# Mutations at the interface of a minibinder with RuvC

The target was the bacterial crossover junction endodeoxyribonuclease RuvC: MDEVPTDLRVLGIDPGSAVTGYGIVVLRGQELTALEYGAWRLDVRLPLEERLRQLYEAIVALVAGYRPQEVAIEDFYVGHARAAVTIGQVRAMALLAAAQAGLPVSLYRPLEVKQAVVGYGLGDKAQVQEMVRALLRLETAPQPPDAADALAVAICHALKRMAQQALRRASGGRP

The starting design was a 63-residue minibinder: MKELEKEVKEAFPKFSDDFMAIVYFVKNGSIPKSLLKRWLKVYEKMDKKEYKKAIKVLKKILK

This is the structural model for those sequences.
């Protein structure tokens, strides 16, 4: 009993200490398209708390403007101790912004994202960027590269949602 | 189809679970073949040796 088809708008976030990528993917049926993407470069000359405030406000504005329904965030936890802490703080701003808007959040590890998007093997950066372009039917790879990485996070989530929908149809149930 | 199943199983450790779910649903008609063609085109364009088996498997699935 389907009343009205709805587009699922997924916001993907690629947290970074200096550059944070964002990307919004629309899943309609089994089709993926890019709605918006980009990156925020934070002024590293500012104190950390000011950089985090600016990032939080940018995420809130993005959510208010594009009204994504679900948020997918890359969950990075390995690397240099200081970089890992800073990335965690950036991720917390995305988590807080999603919670403030009442949006569900899914966390994805970097390898999980790369493997979902590329489909085969480990997925290097060039493979991910080209696959993002192709899956979203873009003429060129998204720029900056941080935006492509964030779109990859959103695609990873959208593919899981697509598979969940297909599973329901294959088992003979209605949505 | 027995030959294809063997080749898929041999390639399975390198295909992601998410991708294999898509393949499964393409085979049962729940997801159109056109979605898999996007991956195939990229694998062919990049022309990397690591993709050789993946290309072979996908071409058989998409016949």
């Amino acid at each position: 009993m389907d009343e009205v088809p709805t587009d699922l708008r997924v916001l993907g976030i690629d947290p970074g200490s200096a550059v944070t990528g964002y990307g919004i993917v629309v899943l309609r049926g089994q089709e993926l398209t890019a709605l918006e993407y980009g990156a925020w470069r934070l002024d590293v000359r500012l104190p950390l708390e000011e950089r985090l405030r600016q990032l939080y406000e940018a995420i809130v504005a993005l959510v208010a403007g594009y009204r994504p329904q679900e948020v997918a965030i890359e969950d990075f936890y390995v690397g240099h101790a200081r970089a890992a802490v800073t990335i965690g703080q950036v991720r917390a701003m995305a988590l807080l912004a999603a919670a403030q808007a009442g949006l569900p959040v899914s966390l994805y590890r970097p390898l999980e994202v790369k493997q979902a998007v590329v489909g085969y093997g480990l997925g290097d950066k060039a493979q991910v960027q080209e696959m993002v372009r192709a899956l979203l039917r873009l003429e060129t790879a998204p720029q900056p590269p941080d935006a492509a990485d964030a779109l990859a996070v959103a695609i990873c989530h959208a593919l899981k949602r697509m598979a969940q929908q297909a599973l329901r149809r294959a088992s003979g149930g209605r949505p | 189809m027995k030959e294809l199943e063997k080749e898929v199983k041999e390639a399975f450790p390198k295909f992601s679970d998410d991708f294999m779910a898509i393949v499964y649903f393409v085979k049962n008609g729940s997801i159109p073949k056109s979605l898999l063609k996007r991956w195939l085109k990229v694998y062919e364009k990049m022309d990397k040796k690591e993709y050789k088996k993946a290309i072979k498997v996908l071409k058989k699935i998409l016949k």

The site on RuvC comprised a loop at G119–G121 with the preceding residues Q115–V118, a helical face from Q127 to L135, the C-terminal helix from L159 onward, and an edge at Q30 and E31. The binder met these with helices 2 to 4 and two loops. All structures and outcomes were computed rather than measured, with each effect judged by how a structure prediction model scored the interface. Every mutation was in the binder, and the starting design served as the initial lead.

## The Y120 loop and the Q30 edge

The first mutant combined A21V and Y51N. Binder A21, in helix 2, only grazed target A163, while Y51, in helix 4, lay against target V118, Y120 and Q127 and hydrogen-bonded to Q127. The mutant was inferior by the score. V21 reached target A163 and L167, but N51 made only a hydrogen bond to Y120, and the bonds from binder K14 to target G121 and from binder S16 to target Q115 disappeared. Losing the aromatic ring may have outweighed the added packing.

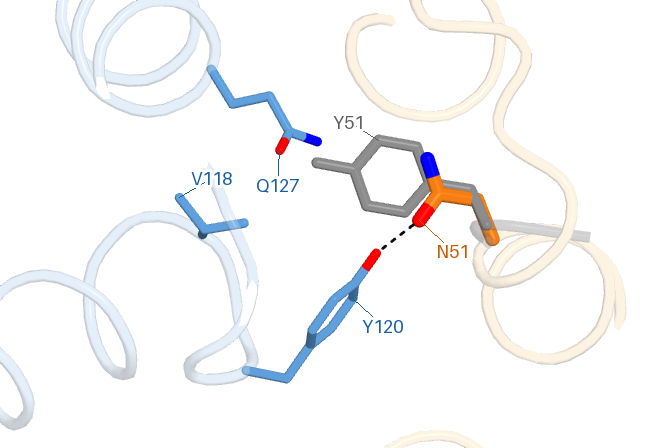
Y51N beside target V118, Y120 and Q127, with the old side chain gray, the new one orange and target residues blue. These views use one predicted model apiece and draw its polar contacts as dashes; the text counts only contacts that most of the models share.

A11E and P32F changed a helix 1 alanine with no steady target contact and a loop proline resting on target Q30. Together they were expected to hurt. E11 hydrogen-bonded to target Y120 and F32 touched Q30 and M162, but binder D18, F25 and I31 lost contact with target A116, A163 and M162, respectively. The bulky ring may have displaced its neighbors, although neither mutation was tested alone.

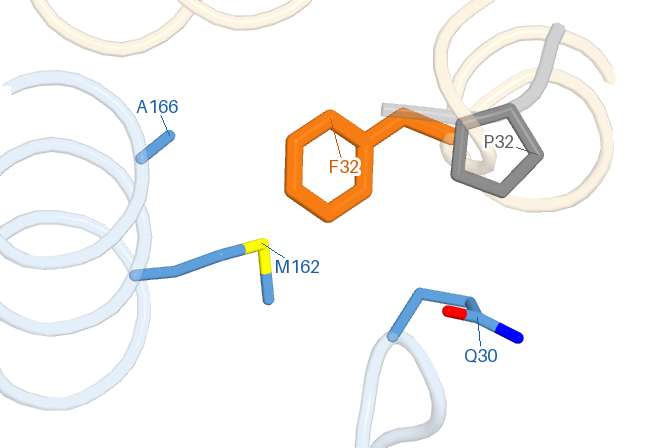
P32F with target Q30, M162 and A166.

## The charged patches at K160 and R137

D18R reversed the charge of a helix 2 aspartate that touched target A116 and formed a salt bridge with K160. It was far inferior by the score, and the binder could not be placed reliably. Replacing an ion pair with two neighboring positive charges was the likely cause.

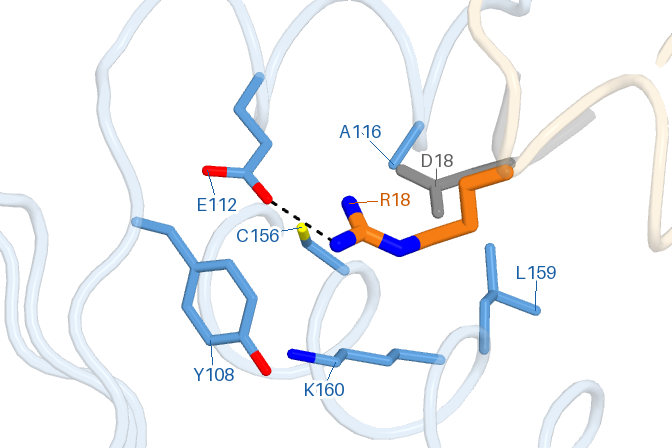
D18R among target E112, A116, L159 and K160.

F19Q, A21N, R38W and A54W were made together. Binder F19 lay on target G119, A21 grazed A163, and A54 touched Y120. Binder R38, in helix 3, paired with target E31, hydrogen-bonded to the L135 backbone and lay along L135 and R137. The combination was expected to hurt severely. No dependable arrangement of the complex emerged, so the loss could not be traced to one position.

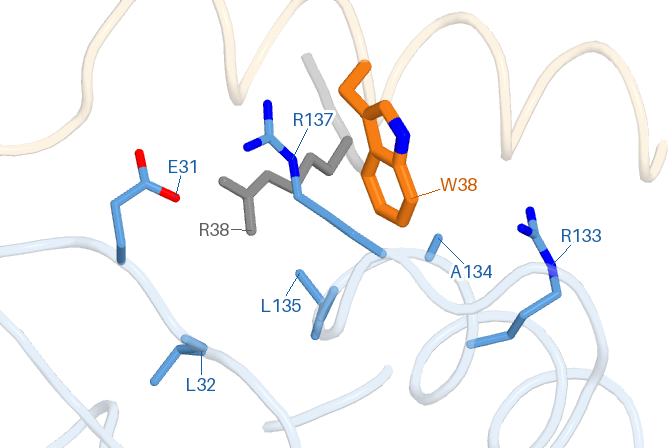
R38W laid onto the earlier design's pose, near target E31, A134, L135 and R137.

R38Y changed only that arginine, with its contacts to target E31, L135 and R137. By the score it was greatly inferior, and the binder's position became uncertain. Despite the like charge of target R137 nearby, this spot apparently suited arginine's flexible stem and hydrogen-bonding tip better than a rigid ring.

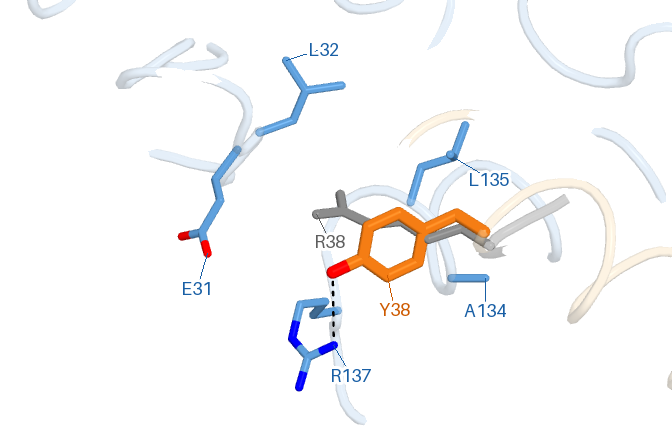
R38Y with target E31, L32, A134, L135 and R137.

## The C-terminal helix and its neighboring surfaces

I31L altered a loop residue that sat against target Q30, M162 and A166, and the accompanying K41E altered a helix 3 residue without a steady partner. The pair was superior by the score and became the current lead. L31 touched the same target residues, and E41 still had no steady contact, so the contacts did not explain the gain.

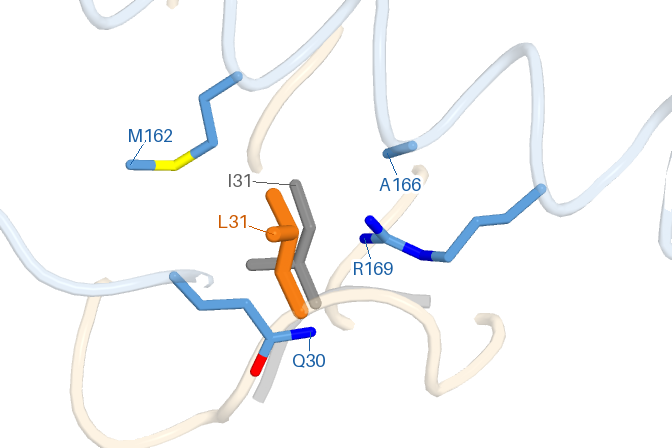
I31L against target Q30, M162, A166 and R169.

F25I and L31A were introduced into this lead. Binder F25, in helix 2, covered target A163, A166 and L167, next to the patch held by binder L31. These mutations were expected to hurt greatly. I25 retained only target A166, and A31 only Q30. The smaller side chains probably left too much of the hydrophobic helix face uncovered, though their separate shares were unknown.

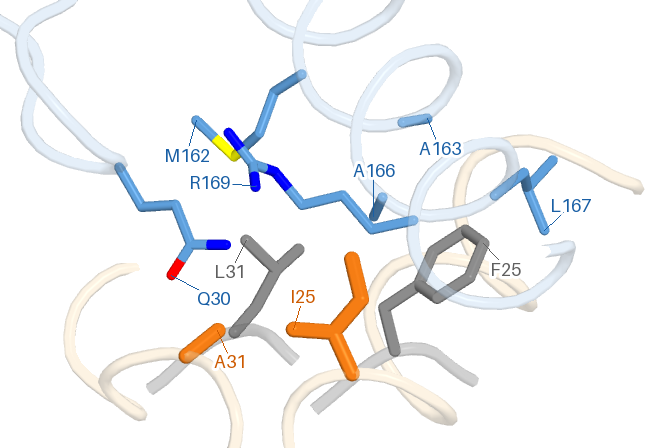
F25I and L31A with target Q30, M162, A163, A166 and L167.

W39M and K45H both fell in helix 3. Binder W39 hydrogen-bonded to the backbone of target V117 and contacted M131, L135 and L159, while binder K45 formed a salt bridge with target E130. The mutant was far inferior by the score and gave no trustworthy placement. Methionine lacks the indole hydrogen-bond donor and histidine is mostly uncharged, so either mutation could have contributed.

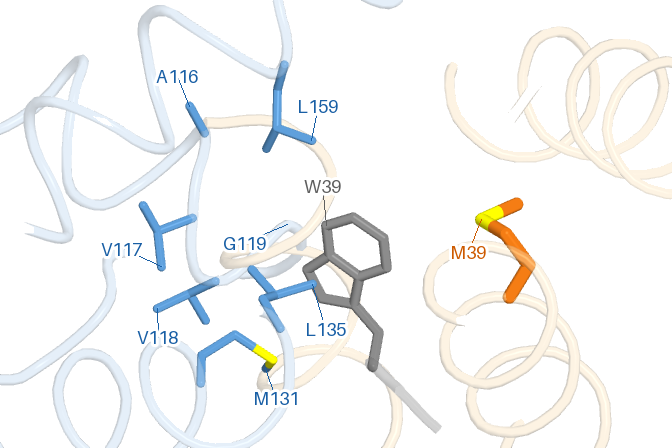
W39M laid onto the earlier design's pose, among target V117, M131, L135 and L159.

Another mutant carried F15N, F25L, R38K and K45Y. In the current lead, F15 rested on target Y120, F25 on the C-terminal helix, R38 on L135 and R137, and K45 on E130. The set was expected to hurt badly, and the model could not settle on a binding mode. Two aromatic contacts and a salt bridge had been altered at once, leaving open whether lysine could stand in for binder R38.

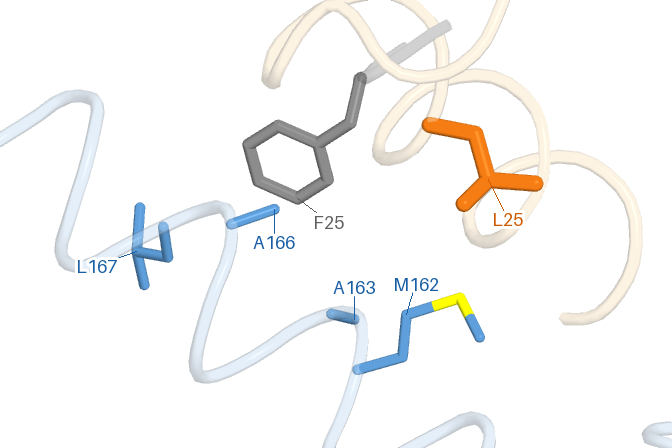
F25L laid onto the earlier design's pose, beside target M162, A163, A166 and L167.

P32S replaced the loop proline that leaned on target Q30. It was expected to help and was carried forward with I31L and K41E. S32 hydrogen-bonded to target Q30 through both backbone and side chain, while binder W39 traded target L135 and L159 for G119. Serine offers a backbone NH and a hydroxyl, both absent from proline, which plausibly suited this polar edge.

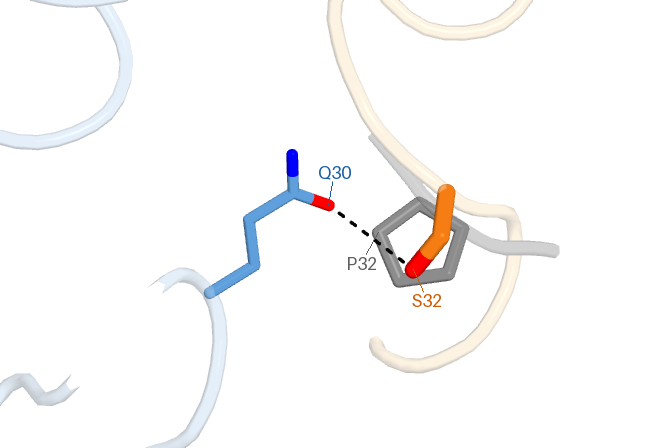
P32S next to target Q30.

F25L, S32D, W39A and M46L were then combined. Binder F25 covered the target's C-terminal helix, S32 bonded to target Q30, W39 engaged V117, G119 and M131, and M46 touched Q127 and E130. The result was inferior to the current lead by the score. L25 kept its partners, but D32 retained only its backbone bond to target Q30, A39 touched only M131, and L46 only Q127. Several small losses may have added up.

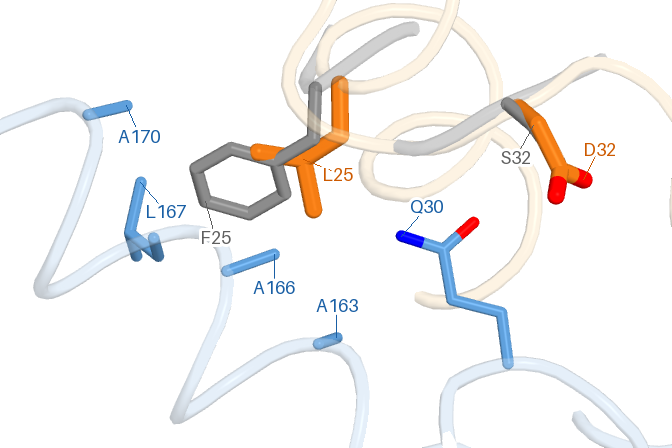
F25L and S32D with target Q30, A163, A166 and L167.

A21K, S30Y, W39A and I61V formed the next mutant. Binder A21 grazed target A163, the loop residue S30 touched A166 and made a backbone hydrogen bond to Q30, and W39 engaged V117, G119 and M131. Binder I61, in helix 4, had no steady target contact. This mutant was superior by the score, and all four mutations entered the current lead.

Y30 lay against target R169, A170 and R174 and made a backbone hydrogen bond to R169. K21 rested on target A163, A39 scarcely reached M131, and V61 stayed out of contact. Binder I22 and L35 gained contacts with target L159 and L135, respectively. The tyrosine's reach along the C-terminal helix was a plausible source of the gain, but it was not isolated. The tryptophan was evidently dispensable in this background.

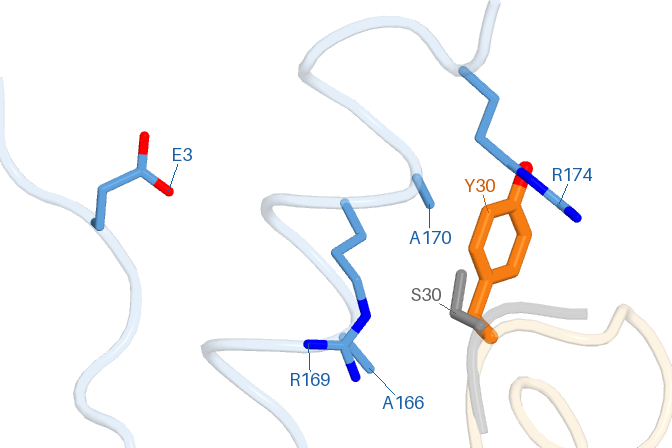
S30Y with target A166, R169, A170 and R174.

## The L135 patch and the Q115–G121 backbone

E10T, P13A, S16A and R38D were applied to the new lead. Binder E10 had no steady contact, and P13 only brushed target Y120 and G121. Binder S16 hydrogen-bonded to the backbones of target Q115 and G119, and R38 lay on target A134, L135 and R137. The mutations were expected to hurt substantially, and no reliable complex was predicted. An acid near target R137 might have seemed complementary, but aspartate lacks arginine's reach, and alanine removed the hydroxyl that bonded to Q115. Either could have mattered.

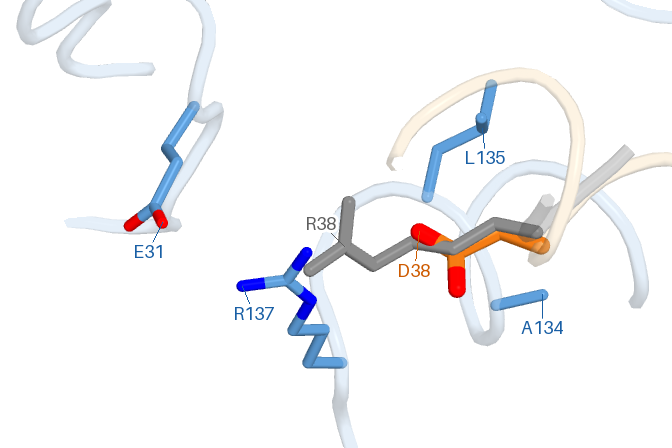
R38D near target E31, A134, L135 and R137.

K14A was paired with L35F. Binder K14, in a loop, shared a backbone hydrogen bond with target G121, and L35, in helix 3, nestled among target L135, L159 and M162. By the score the pair was far inferior. A14 kept the bond and added contact with target Y120, and F35 kept the leucine's partners, so the contacts offered no clear explanation.

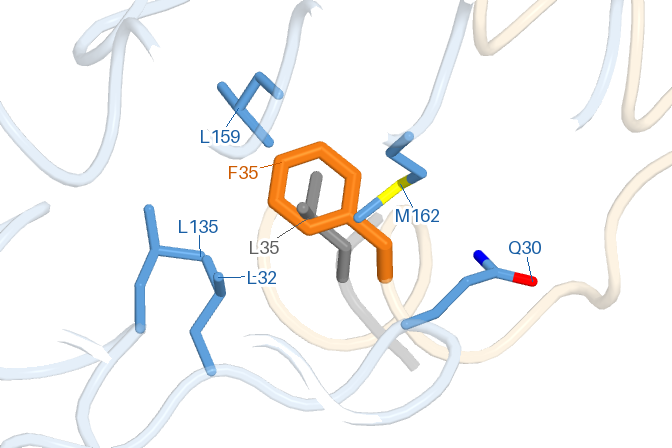
L35F with target Q30, L32, L135, L159 and M162.

L35F was also made alone, in the same hydrophobic cluster. It too was expected to hurt greatly. F35 touched target L135 and L159 but lost M162. This mutation was therefore enough to cause a large drop, probably because the flat, larger ring fitted poorly in a space that suited leucine.

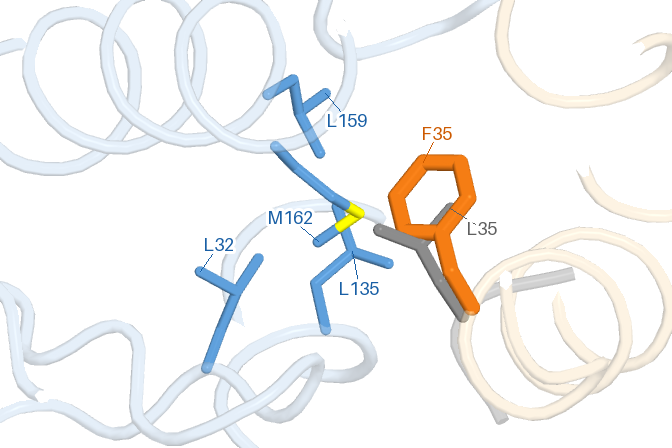
L35F with target L32, L135, L159 and M162.

K14V changed the loop lysine whose backbone bonded to target G121. The mutant was inferior by the score. V14 touched target Y120 but lost the G121 bond, and binder I22 moved from target L159 to M162 and A163. Since alanine had preserved the bond, valine's branching near the backbone may have disturbed the loop's geometry.

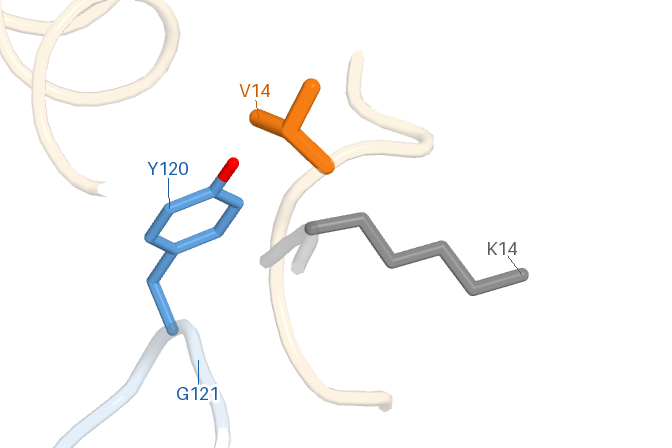
K14V beside target Y120 and G121.

D18S, F25L, Y43F and A54S were tested together. Binder D18 paired with target K160, F25 covered the C-terminal helix, Y43 hydrogen-bonded to the V118 backbone, and A54 touched Y120. The combination was expected to hurt severely. The binder shifted on the target: S18 still touched K160 but without a salt bridge, F43 met M131 without bonding to V118, and S54 lost steady contact, while L25 kept its partners. The bonds from binder K14 to target G121 and from binder S16 to target Q115 also vanished. Removing polar anchors together probably allowed the shift.

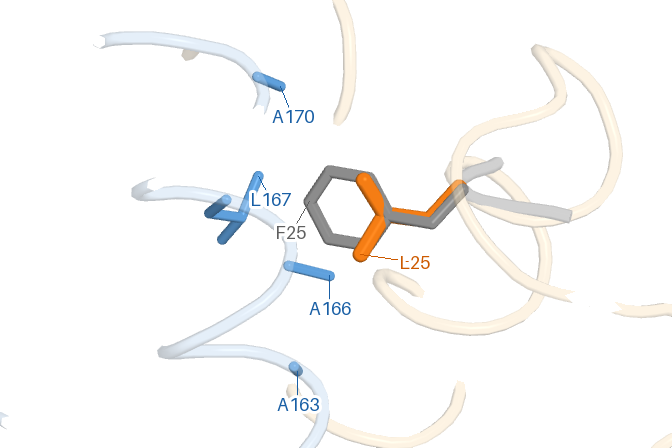
F25L against target A163, A166, L167 and A170.

## The whole interface

The best design carried A21K, S30Y, I31L, P32S, W39A, K41E and I61V. It was far superior to the start by the score, and its interface was predicted with confidence.

Its sequence was: MKELEKEVKEAFPKFSDDFMKIVYFVKNGYLSKSLLKRALEVYEKMDKKEYKKAIKVLKKVLK

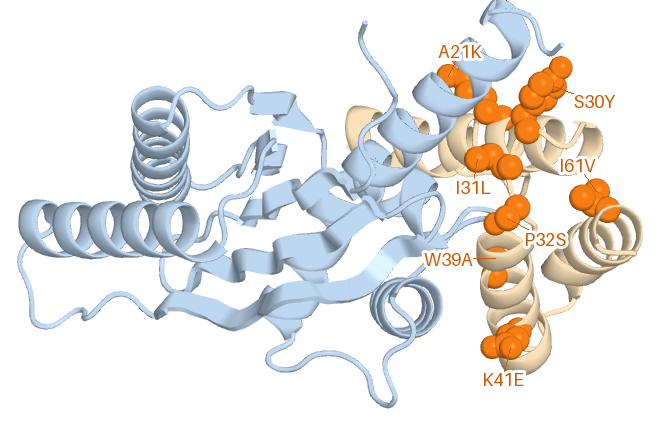
The final complex, with the target pale blue, the binder pale orange and side chains that differ from the start as orange spheres.

The predictions favored a binder that covered RuvC's C-terminal helix with well-fitted hydrophobic and aromatic side chains: phenylalanine at 25, tyrosine at 30, and leucines at 31 and 35. Around these they favored an acid at 18 facing target K160, a small hydrogen-bonding residue at 32 facing Q30, and arginine at 38 lying over L135 and R137. Single mutations supported the choices at 18, 32, 35 and 38, whereas those at 25, 30 and 31 rested on combinations.

The favored design also held the target's Q115–G121 backbone through hydrogen bonds from binder K14, S16 and Y43, surrounded target Y120 with binder F15, Y51 and A54, and paired binder K45 with target E130. It did not need a large residue at 39. The predictions argued against a positive charge at 18, aromatic rings at 35 or 38, valine at 14, and shrinking 25 and 31 together.